Our target is the bacterial enzyme 6,7-dimethyl-8-ribityllumazine synthase, and our binder is a nanobody. Every structure here is a model, and every gain, loss or tie is a computational estimate rather than a measurement.

The target sequence: MSRFLIVEARFYDHLNDMLVAGARAALTAAGHQVDVITVPGALEIPGAIALADGAGDYDGYVGIGVVIRGETYHFEIVAGESARGIMALTMDGIAIGNGILTVENEQQALVRADPAQKDKGGEAAKAAIALLKLRERFGA

The starting nanobody: QVQLQESGGGLVQAGGSLRLSCAASGNISDIDYTGWYRQAPGKEREFVAAIFDRGRTYYADSVKGRFTISRDNAKNTVYLQMNSLKPEDTAVYYCASAATKYWGQGTQVTVSS

Here is the predicted structure of the unmutated complex.
């Protein structure tokens, strides 16, 4: 089967643990191998995916992180530019699921991260799988 | 496929204790996290506590200091020790992992005042 890389930024350990658990469960249920690496912040996730894809060891990727709005404009830069970076890579044909939560508070993040609730980590993993299947279908 | 079975609920007076059990069977190698949840009548199901395969634990604020989640790997069972129970802890308690697809029957906890 295929080999996936989860790239995570950990500011909220329990939320990241939940997101990674959901993503890993979805990938292993589909019969894929899963590795996990950690980067300093969500802004590094697109770059780490690009570096890993350039090395050629992985077929698909899941970005995982939690960005909770604070006092400053920093939230909007991190949320917007991390998503824009991932989108740019997917437009180049890299199979990526975006599991970076961008939320107003910790309770919103918990409901979304929890595999037994909204399971956004699992949803991101399924999106990555779907993009990889589309690449195969279209000969990419 | 992973199957989880809750047990250990019952009727208890406020201030009392109960220990719930979540026994796992099936493809248990797929479990890297087990969570406890509860649903009171007329309310949404809410997170209570979780334990991961490396032993990290997390608790909802409403239960911190009163509840303890633990794992016995030899028995493939996760426990929720509930101390200093309050009437607002009354609910059906469920366990789940990232690998489970469906909620089980749960186990009823009733805390009388």
């Amino acid at each position: 089967m295929s080999r996936f890389l989860i790239v995570e930024a950990r500011f909220y350990d329990h939320l990241n643990d939940m997101l990674v658990a959901g993503a890993r469960a979805a990938l292993t249920a589909a019969g894929h191998q899963v590795d996990v690496i950690t980067v300093p912040g969500a802004l590094e996730i697109p770059g780490a995916i690009a570096l890993a894809d350039g090395a050629g060891d992985y077929d698909g990727y899941v970005g995982i992180g939690v960005v909770i709005r604070g006092e400053t404009y920093h939230f909007e830069i991190v949320a917007g530019e991390s998503a824009r970076g991932i989108m740019a890579l997917t437009m180049d044909g890299i199979a990526i699921g975006n599991g970076i939560l961008t939320v107003e508070n910790e309770q919103q993040a918990l409901v979304r991260a929890d595999p037994a609730q909204k399971d956004k980590g699992g949803e991101a993993a399924k999106a990555a799988i779907a993009l990889l299947k589309l690449r195969e279908r279209f000969g990419a | 496929q992973v199957q989880l079975q809750e047990s250990g609920g019952g009727l208890v007076q406020a201030g009392g204790s109960l220990r719930l059990s979540c026994a796992a069977s099936g493809n248990i190698s797929d479990i890297d996290y087990t969570g406890w949840y509860r649903q009171a009548p007329g309310k949404e199901r809410e997170f209570v506590a979780a334990i991961f395969d490396r032993g990290r634990t997390y608790y909802a604020d409403s239960v911190k200091g009163r509840f303890t989640i633990s794992r016995d790997n030899a028995k493939n069972t996760v426990y929720l020790q509930m101390n200093s129970l309050k009437p607002e802890d009354t609910a059906v308690y469920y366990c789940a992992s990232a690998a489970t697809k469906y909620w089980g029957q749960g186990t009823q906890v009733t805390v009388s005042s």

Numbering runs sequentially along each chain, not by an antibody scheme. The nanobody sits across two stretches of the target. Its CDR1 and CDR2 meet a largely helical stretch from Asp13 to Arg24, while its framework residues Tyr37 and Trp103 rest on a target loop around Asp114 to Ala116. At each step we alter the binder and compare it with the template, the best design so far.

## Step 1: position 52

We begin with p.Phe52Gln in CDR2, where the phenylalanine lies against the target's Asp17 and Met18. This variant is predicted to bind far more loosely than the template. It has no reliable pose, but a polar amide is probably a poor replacement for a ring beside methionine.

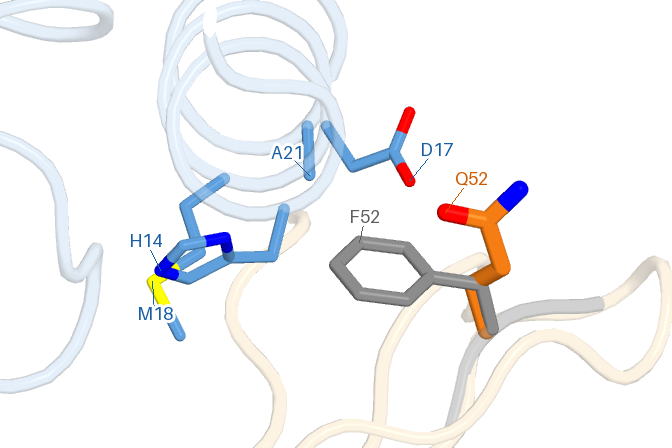
p.Phe52Gln laid onto the earlier pose, with the old side chain gray, the new one orange, and target His14, Asp17, Met18 and Ala21 blue. Here and below, any dashes link polar atoms that lie close in one sampled model; the text goes by what most predictions agree on, which may be fewer bonds.

## Step 2: position 58

Also in CDR2, p.Tyr58Leu replaces a ring that rests on the target's His14. With this substitution, the binder is expected to bind much less tightly. The model cannot place it with confidence; leucine may lack the flat face and reach that suit a neighboring histidine.

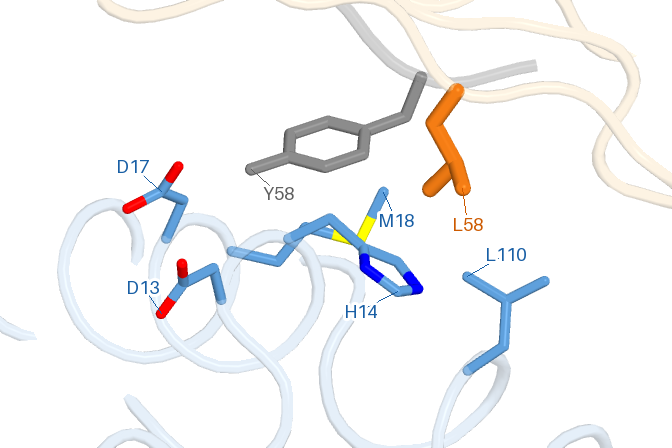
p.Tyr58Leu near target His14, Asp17 and Met18.

## Step 3: position 33

In CDR1, p.Tyr33Lys replaces a tyrosine that touches the target's Ala21 and Pro115 and hydrogen-bonds to its Asp114. Computed affinity is far lower, and no dependable pose emerges. Lysine could in principle pair with the aspartate, but it probably cannot span helix and loop as the ring does.

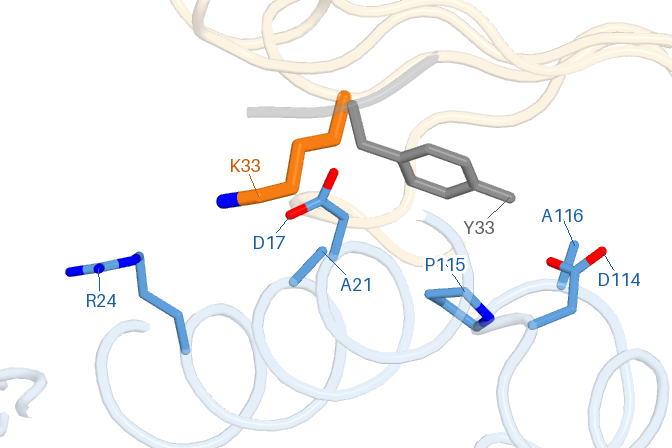
p.Tyr33Lys laid onto the earlier pose, near target Ala21, Asp114 and Pro115.

## Step 4: positions 32, 54 and 101

Next comes p.Asp32Glu/p.Arg54Ser/p.Lys101Pro. Asp32 in CDR1 touches the target's Ala21 and forms a salt bridge with its Arg24. Arg54 in CDR2 has no lasting contact, and Lys101 in CDR3 sits near the target's like-charged Lys126.

The prediction classes this trio as affinity-enhancing, and it becomes the template. Glu32 keeps both contacts and adds packing against Arg24, while Ser54 and Pro101 make no persistent contact. The binder's Tyr33 gains target Met18, its Arg56 shifts its packing from Asp13 to Asp17, and its Ala98 leaves Ala21. Longer reach and relief of repulsion are both plausible reasons, but we cannot credit any one substitution.

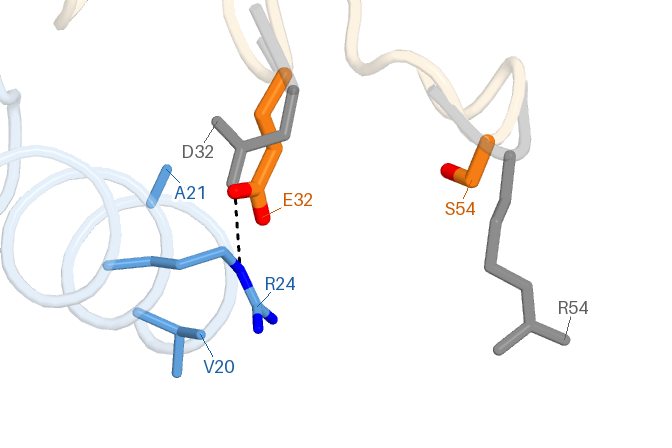
p.Asp32Glu/p.Arg54Ser, with target Val20, Ala21 and Arg24.

## Step 5: position 58

With p.Tyr58His we put a smaller ring where tyrosine meets the target's His14. Swapped into the template, it impairs predicted binding. The histidine still lies against His14 and even adds a hydrogen bond to it, so the contacts do not explain the loss. Tyrosine's larger surface may count for more.

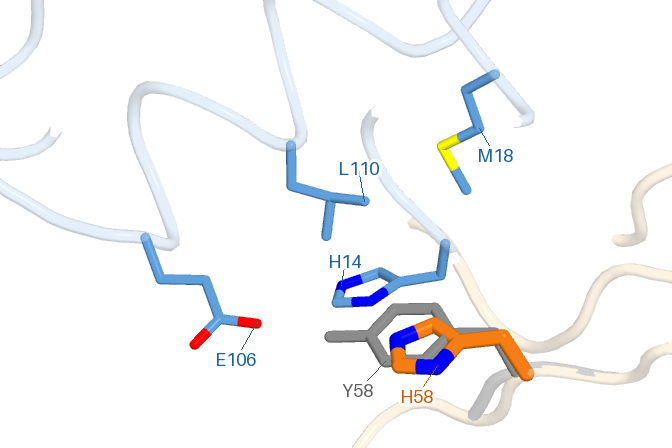
p.Tyr58His beside target His14, Met18 and Leu110.

## Step 6: positions 32, 33 and 58

Now consider p.Glu32Tyr/p.Tyr33His/p.Tyr58Phe. On the target, Glu32 pairs with Arg24, Tyr33 contacts Met18, Asp114 and Pro115, and Tyr58 contacts His14. Modelled affinity decreases sharply, with no trustworthy pose. An acid and two tyrosine hydroxyls disappear together, so we cannot say which change matters most.

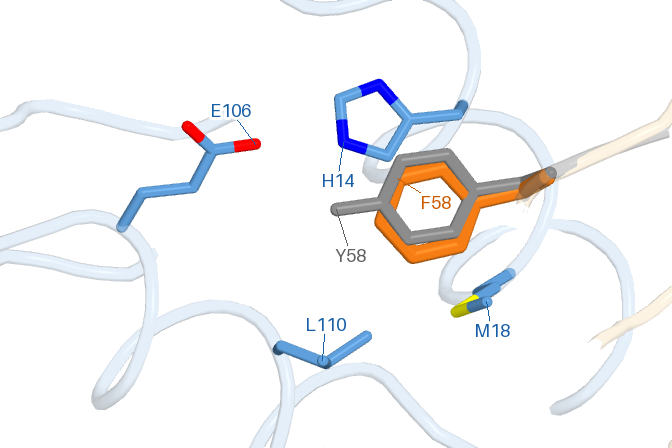
p.Tyr58Phe, with target His14, Met18, Glu106 and Leu110.

## Step 7: position 32

In p.Glu32Val, a small hydrophobic residue replaces the glutamate that touches the target's Ala21 and bridges to its Arg24. This binder is predicted to be looser than the template. Valine keeps only Ala21. The binder's Asp53 picks up a salt bridge to Arg24 and its Phe52 reaches Ala21, while its Tyr33 loses Met18. The substitute bridge apparently does not make up for the original.

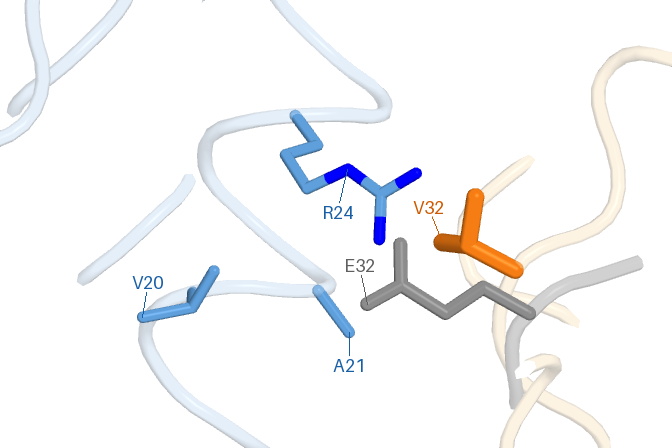
p.Glu32Val facing target Val20, Ala21 and Arg24.

## Step 8: position 32

With p.Glu32Lys we reverse the charge of that same partner of target Arg24. The binder is expected to hold much less tightly. Lysine lies against the target's Ala21, Arg24 and Ala25, but brings positive charge next to the arginine. Elsewhere, the binder's Phe52 gains Ala21 and its Phe47 loses Leu110. Repulsion would explain why lysine fares worse than neutral valine.

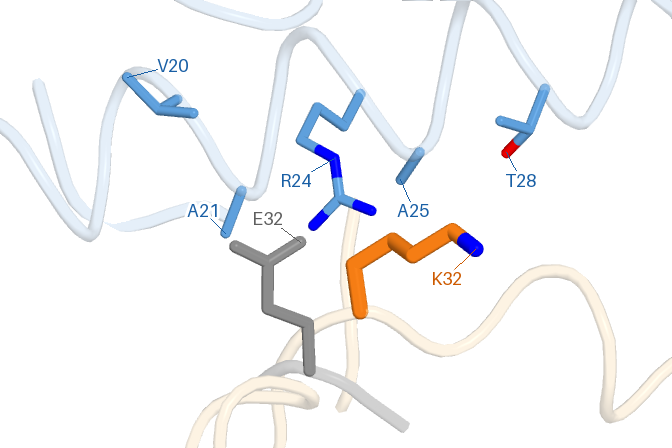
p.Glu32Lys near target Ala21, Arg24 and Ala25.

## Step 9: positions 56, 58 and 98

Here we make p.Arg56Tyr/p.Tyr58Arg/p.Ala98Ile. Arg56 in CDR2 forms a salt bridge with the target's Asp17, close to its like-charged Arg10. Tyr58 rests on target His14, and Ala98 in CDR3 on target Pro115. Computed affinity is far lower, and the pose is uncertain. The lost bridge, the lost ring at 58 or crowding by isoleucine could each contribute.

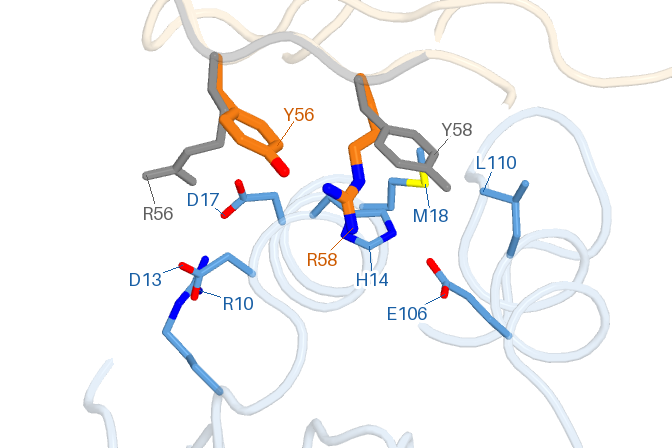
p.Arg56Tyr/p.Tyr58Arg laid onto the earlier pose, near target Arg10, His14 and Asp17.

## Step 10: positions 52, 56 and 58

The combination p.Phe52Val/p.Arg56Lys/p.Tyr58Val alters the CDR2 residues that cover the target's His14, Asp17 and Met18. It is predicted to be strongly affinity-reducing. Val52 only grazes Asp17, and Val58 still touches His14. Lys56 stays near target Arg10 without bridging to Asp17. The binder also loses Glu32's salt bridge and Phe47's contact with Leu110. Shrinking two rings may unsettle the whole interface, though this step cannot separate the three changes.

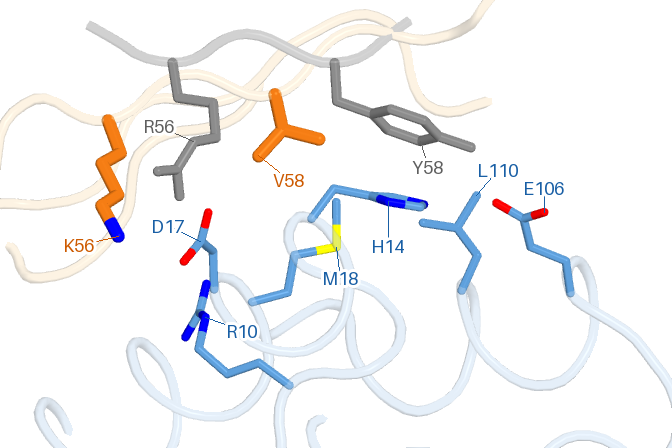
p.Arg56Lys/p.Tyr58Val, with target Arg10, His14, Asp17 and Met18.

## Step 11: position 30

In CDR1, p.Asp30Gly removes a side chain with no regular target contact. The change weakens predicted binding. Glycine makes no lasting contact either, but the binder's Glu32 slips off the target's Ala21. Perhaps the added flexibility leaves the loop less well positioned.

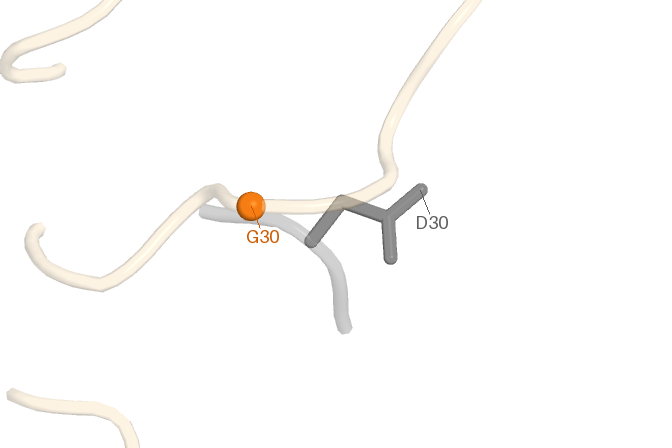
p.Asp30Gly, with no target residue close enough to draw.

## Step 12: position 52

With p.Phe52Tyr we add a hydroxyl to the ring that lies on the target's Asp17 and Met18. Modelled affinity decreases steeply, and no convincing pose is found. Since the ring survives, aromatic character alone seems insufficient. As with glutamine, a polar group may be unwelcome here, or there may be no room for it.

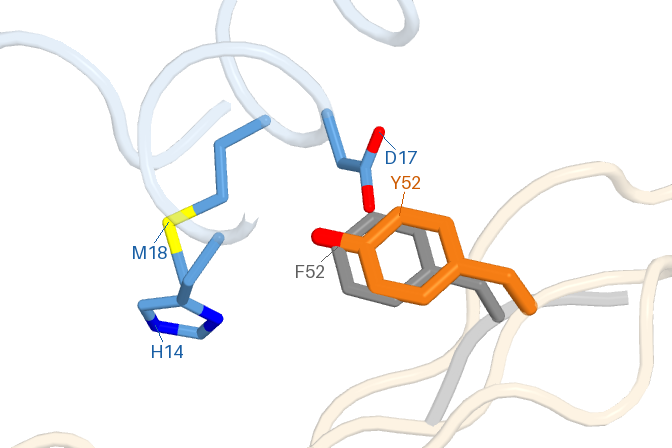
p.Phe52Tyr beside target His14, Asp17 and Met18.

## Step 13: position 56

Now p.Arg56Lys comes alone, replacing the arginine that packs and pairs with the target's Asp17. This binder is predicted to be tighter, and it becomes the template. Lysine gives up the packing but keeps the salt bridge, and remains near target Arg10. The contacts offer no clear reason for the gain, although a smaller charged group may fit more comfortably there. The result also suggests that the valines drove the loss in step 10.

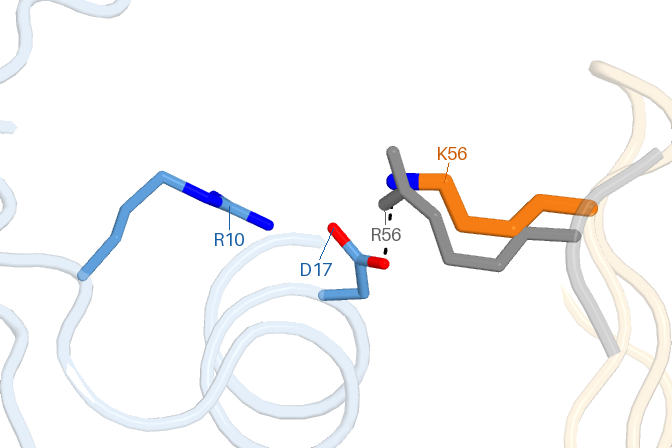
p.Arg56Lys with target Arg10 and Asp17.

## Step 14: position 100

In CDR3, p.Thr100Ser trims a methyl group from a residue with no sustained target contact. The binder is expected to bind more tightly, so we carry this substitution forward too. Serine also stays clear of the target, but its neighbor Ala99 now forms a backbone-to-backbone hydrogen bond with target Pro115 and rests on Ala116. The binder's Ala98 leaves Pro115, and its Tyr33 adds packing against Asp114. Losing the branch probably lets CDR3 settle against the target loop.

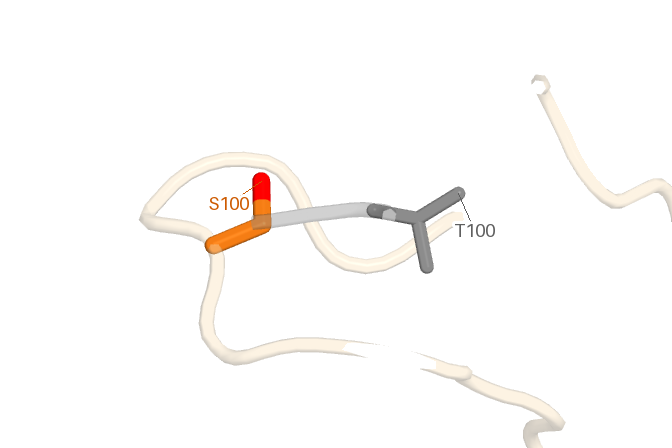
p.Thr100Ser, with the old binder laid onto the new pose and no target residue close enough to draw.

## Step 15: position 52

With p.Phe52Asn we replace a ring that now touches the target's Asp17, Met18 and Ala21. Predicted affinity is far below the template's, and the pose is unreliable. A short polar side chain presumably leaves this partly nonpolar patch poorly covered, much as glutamine seems to.

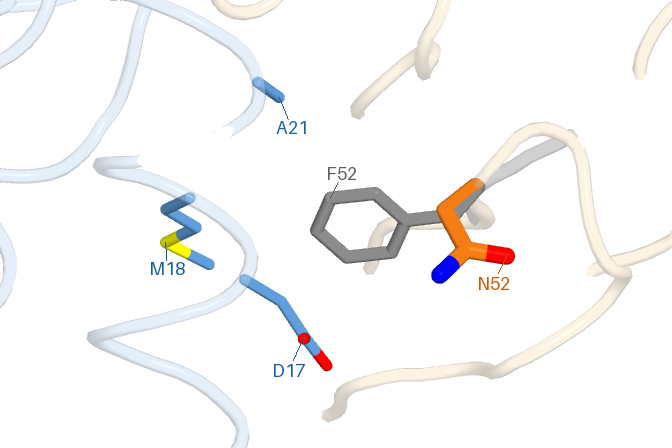
p.Phe52Asn laid onto the earlier pose, near target Asp17, Met18 and Ala21.

## What this target wants

The best design is the template from step 14, carrying p.Asp32Glu/p.Arg54Ser/p.Arg56Lys/p.Thr100Ser/p.Lys101Pro. Its interface is modelled with confidence, and its predicted binding is far better than that of the starting design.

The final sequence: QVQLQESGGGLVQAGGSLRLSCAASGNISDIEYTGWYRQAPGKEREFVAAIFDSGKTYYADSVKGRFTISRDNAKNTVYLQMNSLKPEDTAVYYCASAASPYWGQGTQVTVSS

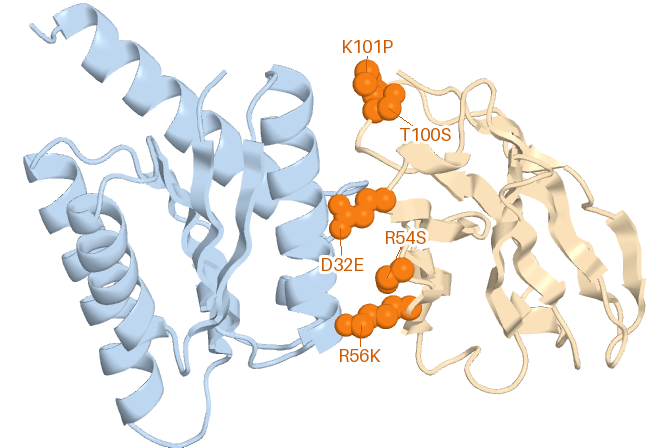
The final complex, with the target pale blue, the binder pale orange, and side chains that differ from the start as orange spheres.

The predictions favor an aromatic core on the binder. They want phenylalanine at 52 over the target's Asp17, Met18 and Ala21, and tyrosine at 33 linking Met18 to Asp114 and Pro115. They also want tyrosine at 58, which rests on target His14 and, in the final model, hydrogen-bonds to Asp17. The binder's Tyr37, Phe47 and Trp103 supply framework contacts, though we never varied them.

Around that core, the predictions favor complementary charges: glutamate at binder position 32 for the target's Arg24, and lysine at 56 for its Asp17. Away from direct contact, they prefer aspartate to glycine at 30, and serine to threonine at 100, where the change accompanies a backbone hydrogen bond to the target loop. They argue against positive charge at 32, smaller or nonaromatic replacements for the tyrosines at 33 and 58, and polar groups at 52, even a single added hydroxyl.